A nanobody against a Streptomyces STAS domain

The target was a STAS domain-containing protein from Streptomyces, and the binder was a nanobody (VHH), numbered here sequentially along its chain. All structures and outcomes were computed, and none was verified in the laboratory.

Target sequence: MRVSGDLDMHHADEVRSALLGAIAGAPPATEVIIDLTYSSFCDSSGLNALLTARQWAMESGHPLRLGAPSHQMLRLMEITDTVGLFAIGPVPQDREPEV

Starting design: QVQLQESGGGLVQAGGSLRLSCAASGRTSSILVMGWFRQAPGTEREFVAAIEVSRDSPYYADSVKGRFTISIDKAKNTVYLQMNSLKPEDTAVYYCAALVLISRIKQKMYWGQGTQVTVSS

Backbone model:
Amino acid sequence: MRVSGDLDMHHADEVRSALLGAIAGAPPATEVIIDLTYSSFCDSSGLNALLTARQWAMESGHPLRLGAPSHQMLRLMEITDTVGLFAIGPVPQDREPEV
Amino acid sequence: QVQLQESGGGLVQAGGSLRLSCAASGRTSSILVMGWFRQAPGTEREFVAAIEVSRDSPYYADSVKGRFTISIDKAKNTVYLQMNSLKPEDTAVYYCAALVLISRIKQKMYWGQGTQVTVSS
């Protein structure tokens, strides 16, 4: 699933909803990939949306990874000590955002 | 810090209906998502349905879409699962789950004790 725009307090609820929907619609046991290529900014509200998706995917039996997190997102994850919670890996080509 | 209590399980014939309830108590204002998972013997726990508390937005596994409906009564912090057109494949222990924000960036999943649903053919 591709996320576009900022992961901030103005968009976090919509992003959370879209991520939960993508996880619910994913075929059983398949990996869910959050494509962050077109999202450069994240604050604590955006990070919480990603953490919700991570926790819910894990409990639903879906491996989850982040694709192409920005430098700013990685820095936020480092200063909050959350980088170790996420798997980071490549983004498949030609996926469209669902939001 | 959140306690979940399920009710409404039981034995029902195929084609029948049941309604599950899950009441949350404790620090319920920090609940982000509530939902239902199920587990049949010898299988892994499977997602069934969820609802975002703040947006009242429901989500369903493909296997239950059109047959199950999740809803929430925010005043009672209670989530419901209306299960219609039940099939023997729906037989499982159904667990209520709540994803709770326990600190600024820390979240935890809480689980109920489970309620048995048995669908006879």
């Amino acid at each position: 699933m591709r996320v576009s725009g900022d992961l901030d307090m103005h968009h976090a609820d919509e992003v959370r909803s879209a991520l939960l929907g993508a996880i619910a619609g994913a075929p059983p046991a398949t990996e869910v990939i959050i494509d962050l290529t077109y999202s450069s900014f994240c604050d604590s509200s955006g990070l919480n949306a990603l953490l919700t998706a991570r926790q819910w995917a894990m409990e639903s039996g879906h491996p989850l990874r982040l694709g192409a997190p920005s430098h700013q997102m990685l820095r936020l994850m480092e200063i909050t000590d959350t980088v170790g919670l996420f798997a980071i890996g490549p983004v498949p080509q030609d996926r469209e955002p669902e939001v | 810090q959140v306690q979940l209590q399920e009710s409404g399980g039981g034995l029902v014939q195929a084609g029948g209906s049941l309604r599950l309830s899950c009441a949350a108590s404790g620090r319920t204002s920090s609940i982000l998502v509530m939902g239902w998972f199920r587990q049949a013997p010898g299988t892994e726990r499977e997602f069934v349905a969820a609802i975002e508390v703040s947006r009242d937005s429901p989500y369903y596994a493909d296997s239950v879409k059109g047959r199950f409906t999740i809803s929430i009564d925010k005043a009672k912090n209670t989530v419901y699962l209306q299960m219609n057109s039940l099939k023997p494949e729906d037989t499982a222990v159904y667990y209520c789950a709540a994803l709770v924000l326990i600190s600024r960036i820390k979240q935890k999943m809480y689980w109920g004790q489970g309620t048995q649903v048995t669908v006879s053919s």

The starting design lay across a helical face of the target. Its CDR2 residues E52, R55 and Y59 met the target's stretch from D13 to G21, each forming a hydrogen bond to S17. Its CDR3 followed the target helix bearing N48, T52 and Q55 and reached target T80. Binder V33, F37, F47, A50, L99 and M109 surrounded target W56, while framework R45 formed a salt bridge with target E59. Each variant was built from, and compared with, the best design up to that point, called the template.

1. Three CDR2 changes, E to Y at position 52, R to I at 55 and S to Y at 57, were strongly disfavored by the calculation. Binder Y52 made hydrogen bonds to target D13 and R16, but positions 52 and 55 both lost theirs to target S17. Binder I55 and Y57 only grazed the surface. Removing two charged groups may have suited this polar patch poorly, though no single change could be blamed.

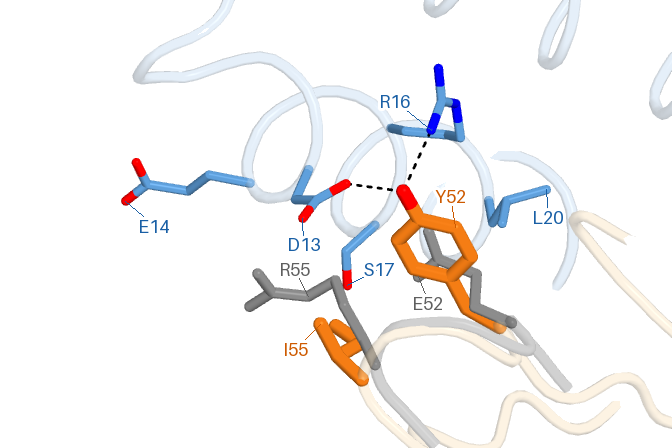
E to Y at 52 and R to I at 55 near target D13, E14, R16, S17 and L20, with old side chains gray, new ones orange and target residues blue. Only one of the repeated predictions is pictured each time, with dashes for its possible hydrogen bonds; some don't hold up in repeat predictions, and the text doesn't count them.

2. L to Y at position 32 and V to I at 33, in CDR1, together with R to L at 55, made binding much less likely by the model. No reliable placement was found for the nanobody. Binder V33 had rested against target W56 and L32 had brushed target T52, so larger side chains might have crowded this area.

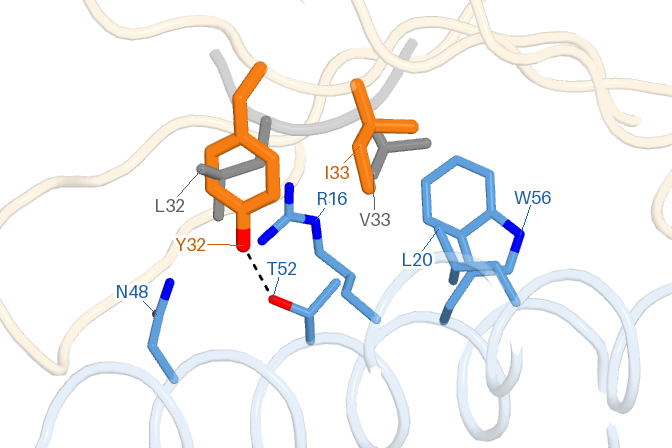
V to I at 33 and L to Y at 32, with target R16, L20, N48, T52 and W56.

3. R to L at position 55, taken alone, left predicted binding about the same. The arginine had contacted target D13 and E14 and hydrogen-bonded to S17, whereas the leucine merely skimmed that helix. Those contacts appeared dispensable, which pointed to the CDR1 changes as the likelier trouble in variant 2. The template kept R55.

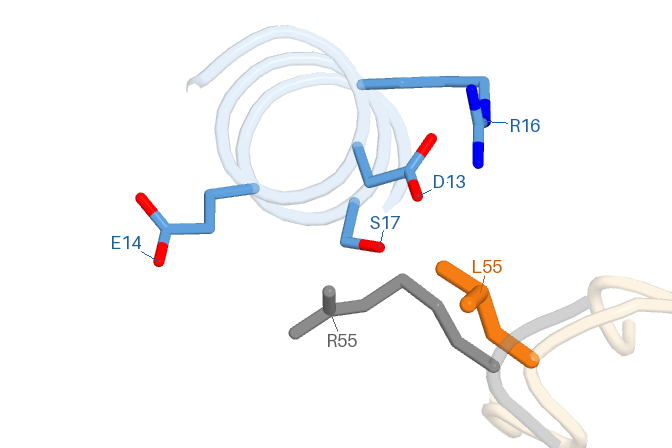
R to L at 55 beside target D13, E14, R16 and S17.

4. With V to E at position 33, R to M at 55 and Y to F at 59 in CDR2, the modelled interface deteriorated sharply. The complex could not be placed with confidence. Binder E33 would have brought a charge against the ring of target W56, and F59 lacked the hydroxyl for a hydrogen bond to the target's S17 backbone. Either could have contributed.

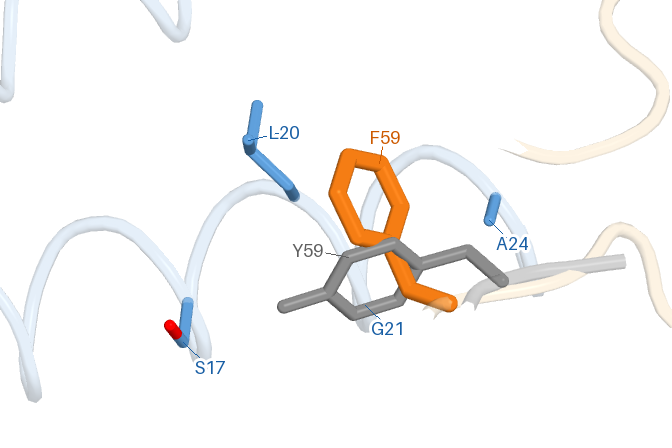
Y to F at 59, with target S17, L20, G21 and A24.

5. L to Q at position 101, in CDR3, was predicted to improve binding. The leucine had scarcely reached target N48, while glutamine formed a hydrogen bond with it, a natural pairing of two amides. Several other contacts shifted, with binder I105 gaining target L51 and Q107 losing its bond to the N48 backbone, so the new bond was only one possible cause. This variant became the template.

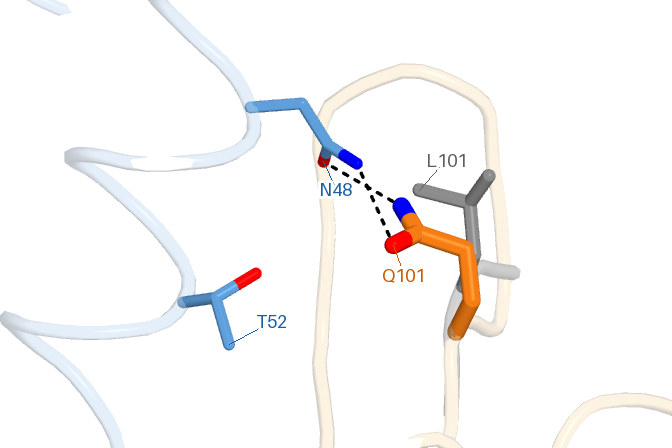
L to Q at 101 near target N48 and T52.

6. After L to I at position 32, the modelled interaction got stronger. Leucine had been in marginal contact with target T52, whereas isoleucine settled against target R16. Its earlier branch point may have fitted better along the arginine, whose stem offers a nonpolar surface. I32 was carried forward.

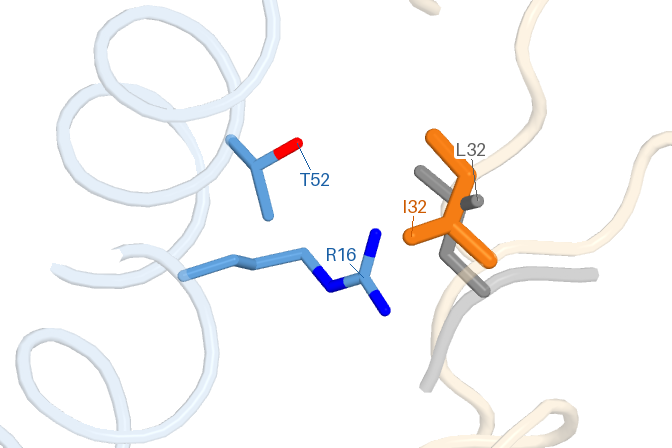
L to I at 32, with target R16 and T52.

7. The calculation heavily disfavored V to I at position 33 and G to R at 35, in CDR1, combined with E to K at 52. It gave no trustworthy arrangement of the two proteins. In the template, binder E52 now formed a salt bridge with target R16, which lysine would be expected to repel. The other two changes added bulk beside target W56, leaving several plausible causes.

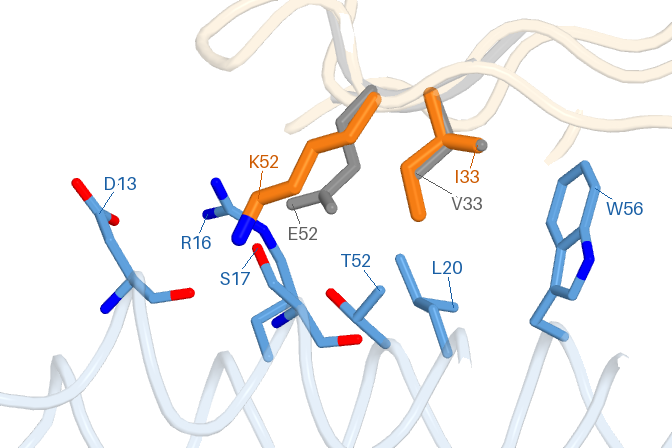
E to K at 52 and V to I at 33, overlaid on the earlier pose, with target D13, R16, S17, L20, T52 and W56.

8. M to R at position 34 in CDR1, Y to R at 59 and Q to L at 107 in CDR3 made binding neither more nor less likely by the model. Binder R34 made no lasting contact, and R59 preserved the hydrogen bond to the target's S17 backbone. Binder L107 gave up glutamine's hydrogen bonds but lay against target L51, T52 and Q55, so nonpolar contact may have compensated. The template was unchanged.

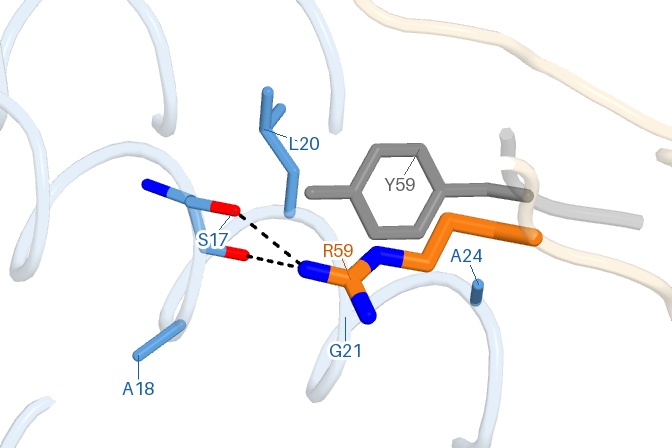
Y to R at 59 beside target S17, A18, L20, G21 and A24.

9. R to F at position 104, in CDR3, had no appreciable effect on predicted binding. This residue's hydrogen bond to target N48 came from its backbone and survived the change. The new ring added contact with target S44 and N48 without evident benefit, and was not adopted.

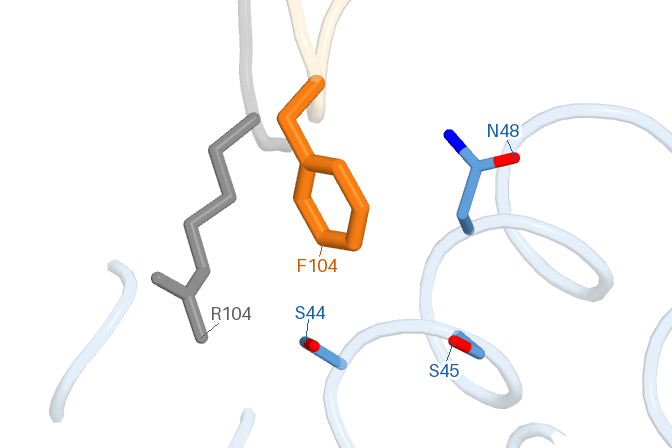
R to F at 104 near target S44, S45 and N48.

10. Q to N at position 107 was predicted to impair binding. Glutamine had reached the backbone of target N48 and T52 and rested against L51. Asparagine, one carbon shorter, retained a hydrogen bond to target T52 and touched Q55 but lost those deeper contacts, and binder Q101 also let go of target N48. Since leucine had been tolerated in variant 8, reach and nonpolar surface seemed to matter more than the amide.

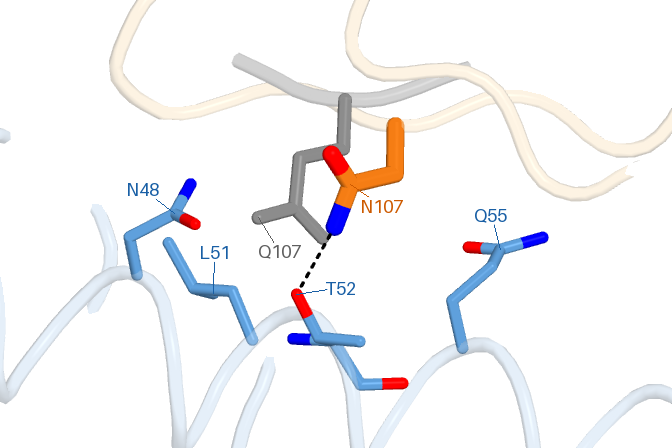
Q to N at 107, with target N48, L51, T52 and Q55.

11. The modelled interaction got far weaker with G to R at position 35, E to T at 52 and S to K at 54 in CDR2. The nanobody's position became uncertain. Binder E52 and S54 had both held target R16, and these changes removed the negative charge and put a positive one nearby. A bulky R35 beside target W56 was another possible cause.

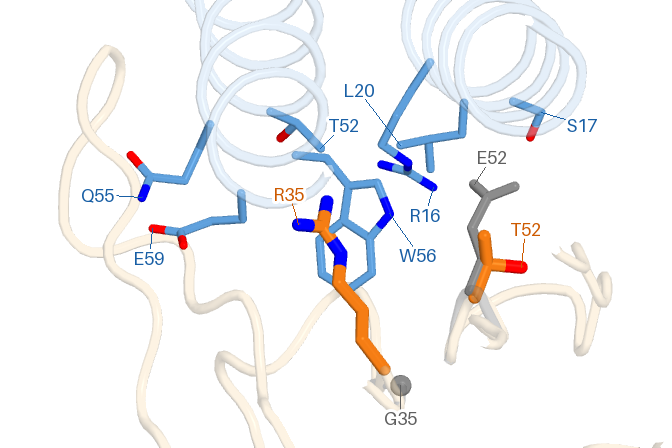
E to T at 52 and G to R at 35, overlaid on the earlier pose, with target R16, S17, L20, T52, Q55, W56 and E59.

12. For R to G at position 104, the calculation showed no real preference, and the template stood. Even without a side chain, the backbone kept its hydrogen bond to target N48. Together with variant 9, this suggested that the position contributed mainly through its main chain.

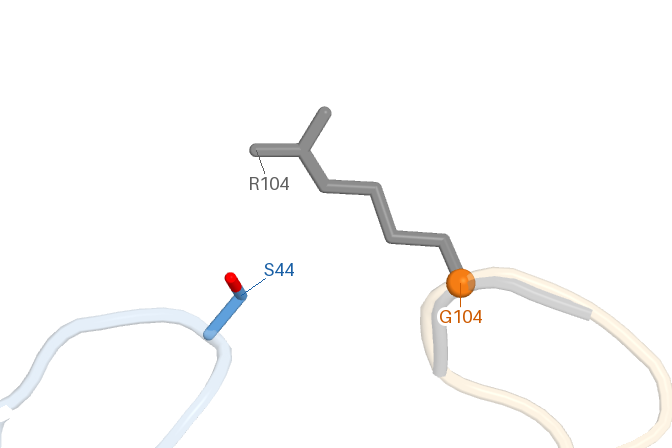
R to G at 104 beside target S44.

13. M to V at position 34, P to T at 58 in CDR2 and I to L at 105 in CDR3 were together favored by the calculation. Binder V34 remained peripheral and T58 had no steady contact. Where I105 had touched only target T80 in the template, L105 nestled among S44, L47, L51 and T80. A better fit to this partly hydrophobic patch was a reasonable explanation, but the leucine was not tested alone. All three changes entered the template.

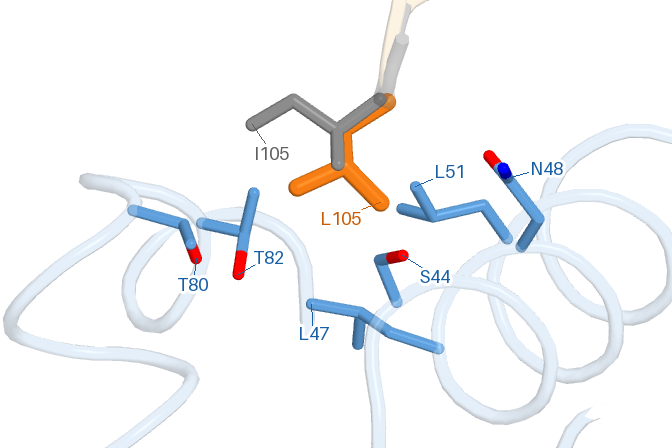
I to L at 105 among target S44, L47, N48, L51, T80 and T82.

14. With L to V at position 99, in CDR3, the design was less likely to bind, by the model. Leucine had spanned target T52, Q55 and W56, while valine reached only W56. Binder M109 picked up contact with target Q55, but the shorter valine probably left space unfilled along the helix.

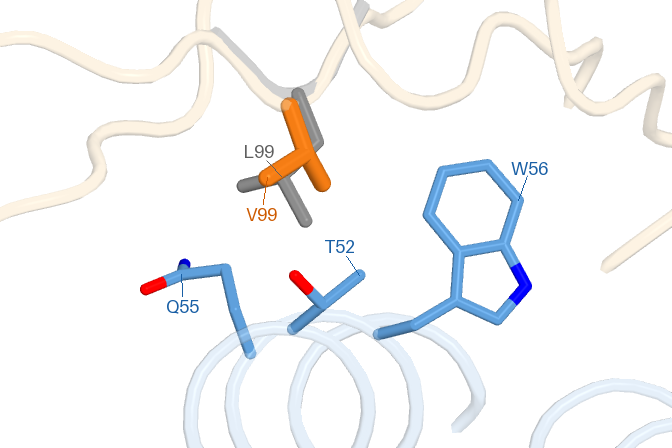
L to V at 99, with target T52, Q55 and W56.

15. Y to K at position 59 left the modelled interaction essentially as it was. Lysine still lay along target L20 and G21 and hydrogen-bonded to S17, though no longer to its backbone. Tyrosine, arginine and lysine all offered a long body ending in a hydrogen-bond donor, which may explain the tolerance. Y59 stayed in the template.

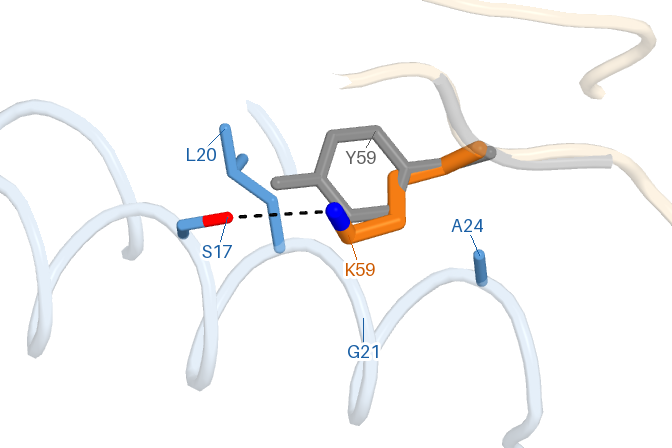
Y to K at 59 near target S17, L20, G21 and A24.

16. M to Y at position 109, in CDR3, was predicted to impair binding severely. The tyrosine kept methionine's contacts with target W56 and E59 and added Q55. However, binder L99 lost touch with target W56, and binder F37 with target S60. The rigid ring apparently disturbed neighbors that the flexible methionine had accommodated.

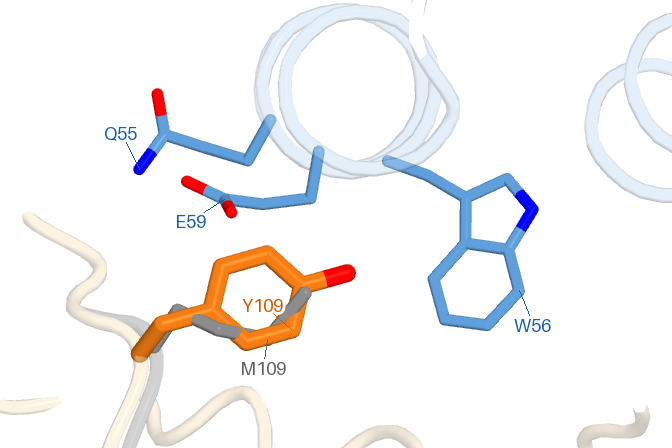
M to Y at 109 beside target Q55, W56 and E59.

17. Q to L at position 101, restoring the original residue, produced little difference in predicted binding. The hydrogen bond to target N48 disappeared, while binder Y59 gained one to target S17. The advantage seen in variant 5 therefore seemed to depend on the surrounding sequence, and the contacts did not settle why. Q101 was retained.

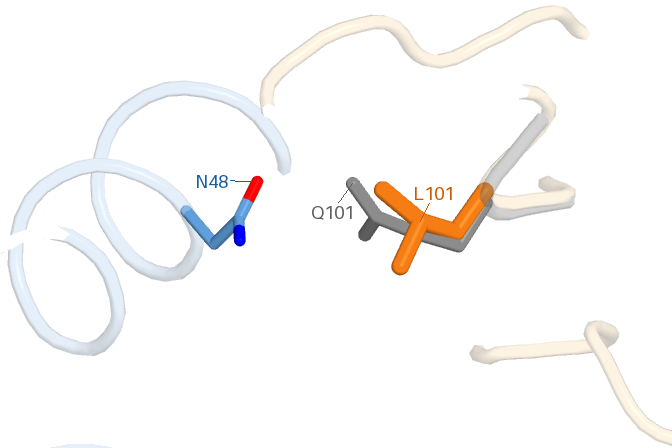
Q to L at 101 next to target N48.

18. On changing G to S at position 35, the modelled interface deteriorated greatly. Serine gained a hydrogen bond to target W56, which glycine had hardly touched. Yet binder F37 lost its contact with that tryptophan, and the salt bridge from binder R45 to target E59 broke. Even a small side chain seemed to take up room that W56 needed, consistent with the outcomes of both variants carrying R35.

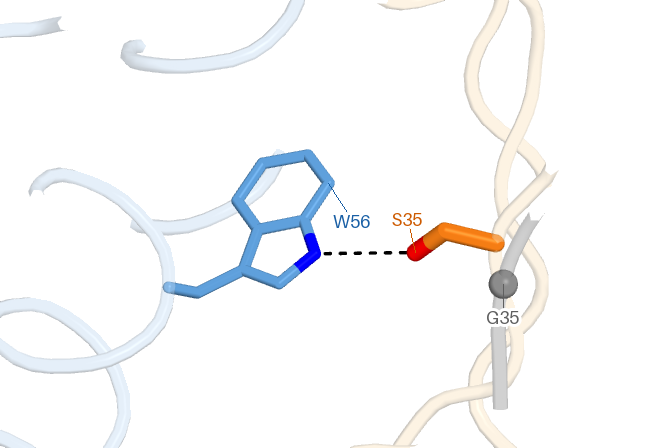
G to S at 35 beside target W56.

19. G to D at position 35, R to H at 55 and L to V at 105 were predicted to impair binding greatly. No dependable binding geometry emerged. Aspartate added both bulk and charge beside target W56, making it a likely culprit in light of variant 18. The shorter binder V105 might also have fallen short of target L47 and L51, and the effects could not be separated.

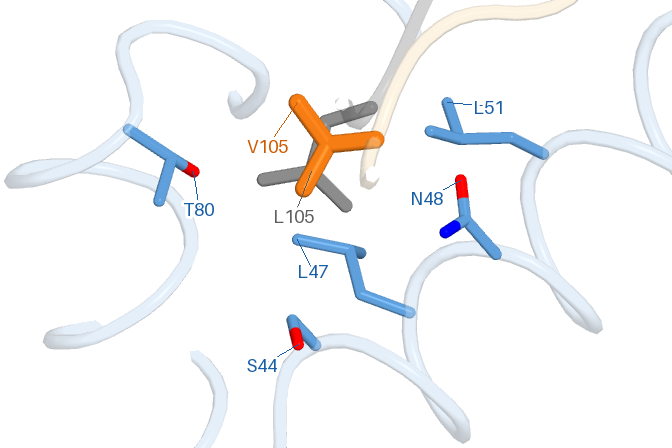
L to V at 105, overlaid on the earlier pose, with target S44, L47, N48, L51 and T80.

The best design overall was variant 13, which carried I32, V34, T58, Q101 and L105 in place of the starting residues. The calculation favored it strongly over the start and modelled its interface with confidence.

Final design: QVQLQESGGGLVQAGGSLRLSCAASGRTSSIIVVGWFRQAPGTEREFVAAIEVSRDSTYYADSVKGRFTISIDKAKNTVYLQMNSLKPEDTAVYYCAALVQISRLKQKMYWGQGTQVTVSS

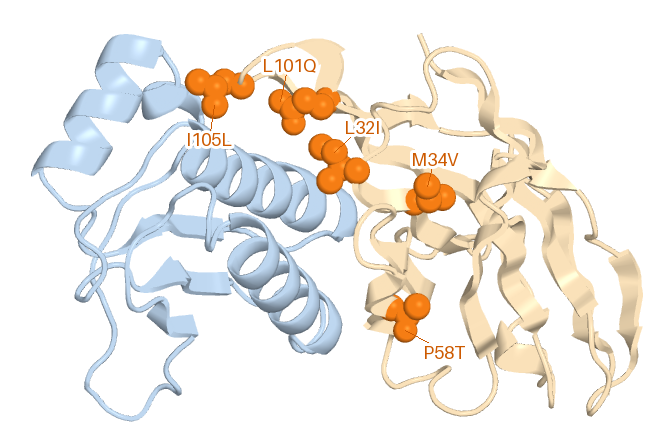
The whole final complex, with the target pale blue, the binder pale orange and the side chains that differ from the start as orange spheres.

Above all, the predictions favored a close, largely hydrophobic enclosure for target W56, made of binder V33, F37, F47, A50, L99 and M109, with glycine at 35 leaving room and R45 pairing with target E59. Along the same target helix they favored enough reach from binder positions 99 and 107, supplied by leucine and glutamine. Leucine at 105 suited the patch around target L47, L51 and T80, although its credit was shared.

At target R16, the favored design offered isoleucine at 32, glutamate at 52 and serine at 54. Every variant replacing binder E52 fared badly, but always alongside other changes. Position 59 accepted several long hydrogen-bond donors toward target S17, positions 55 and 104 were permissive, and glutamine at 101 helped in only one setting. The predictions argued against a side chain at 35, a bulky ring at 109 and shorter residues at 99 or 107. Near target W56, an added contact did not make up for disturbing the fit around it.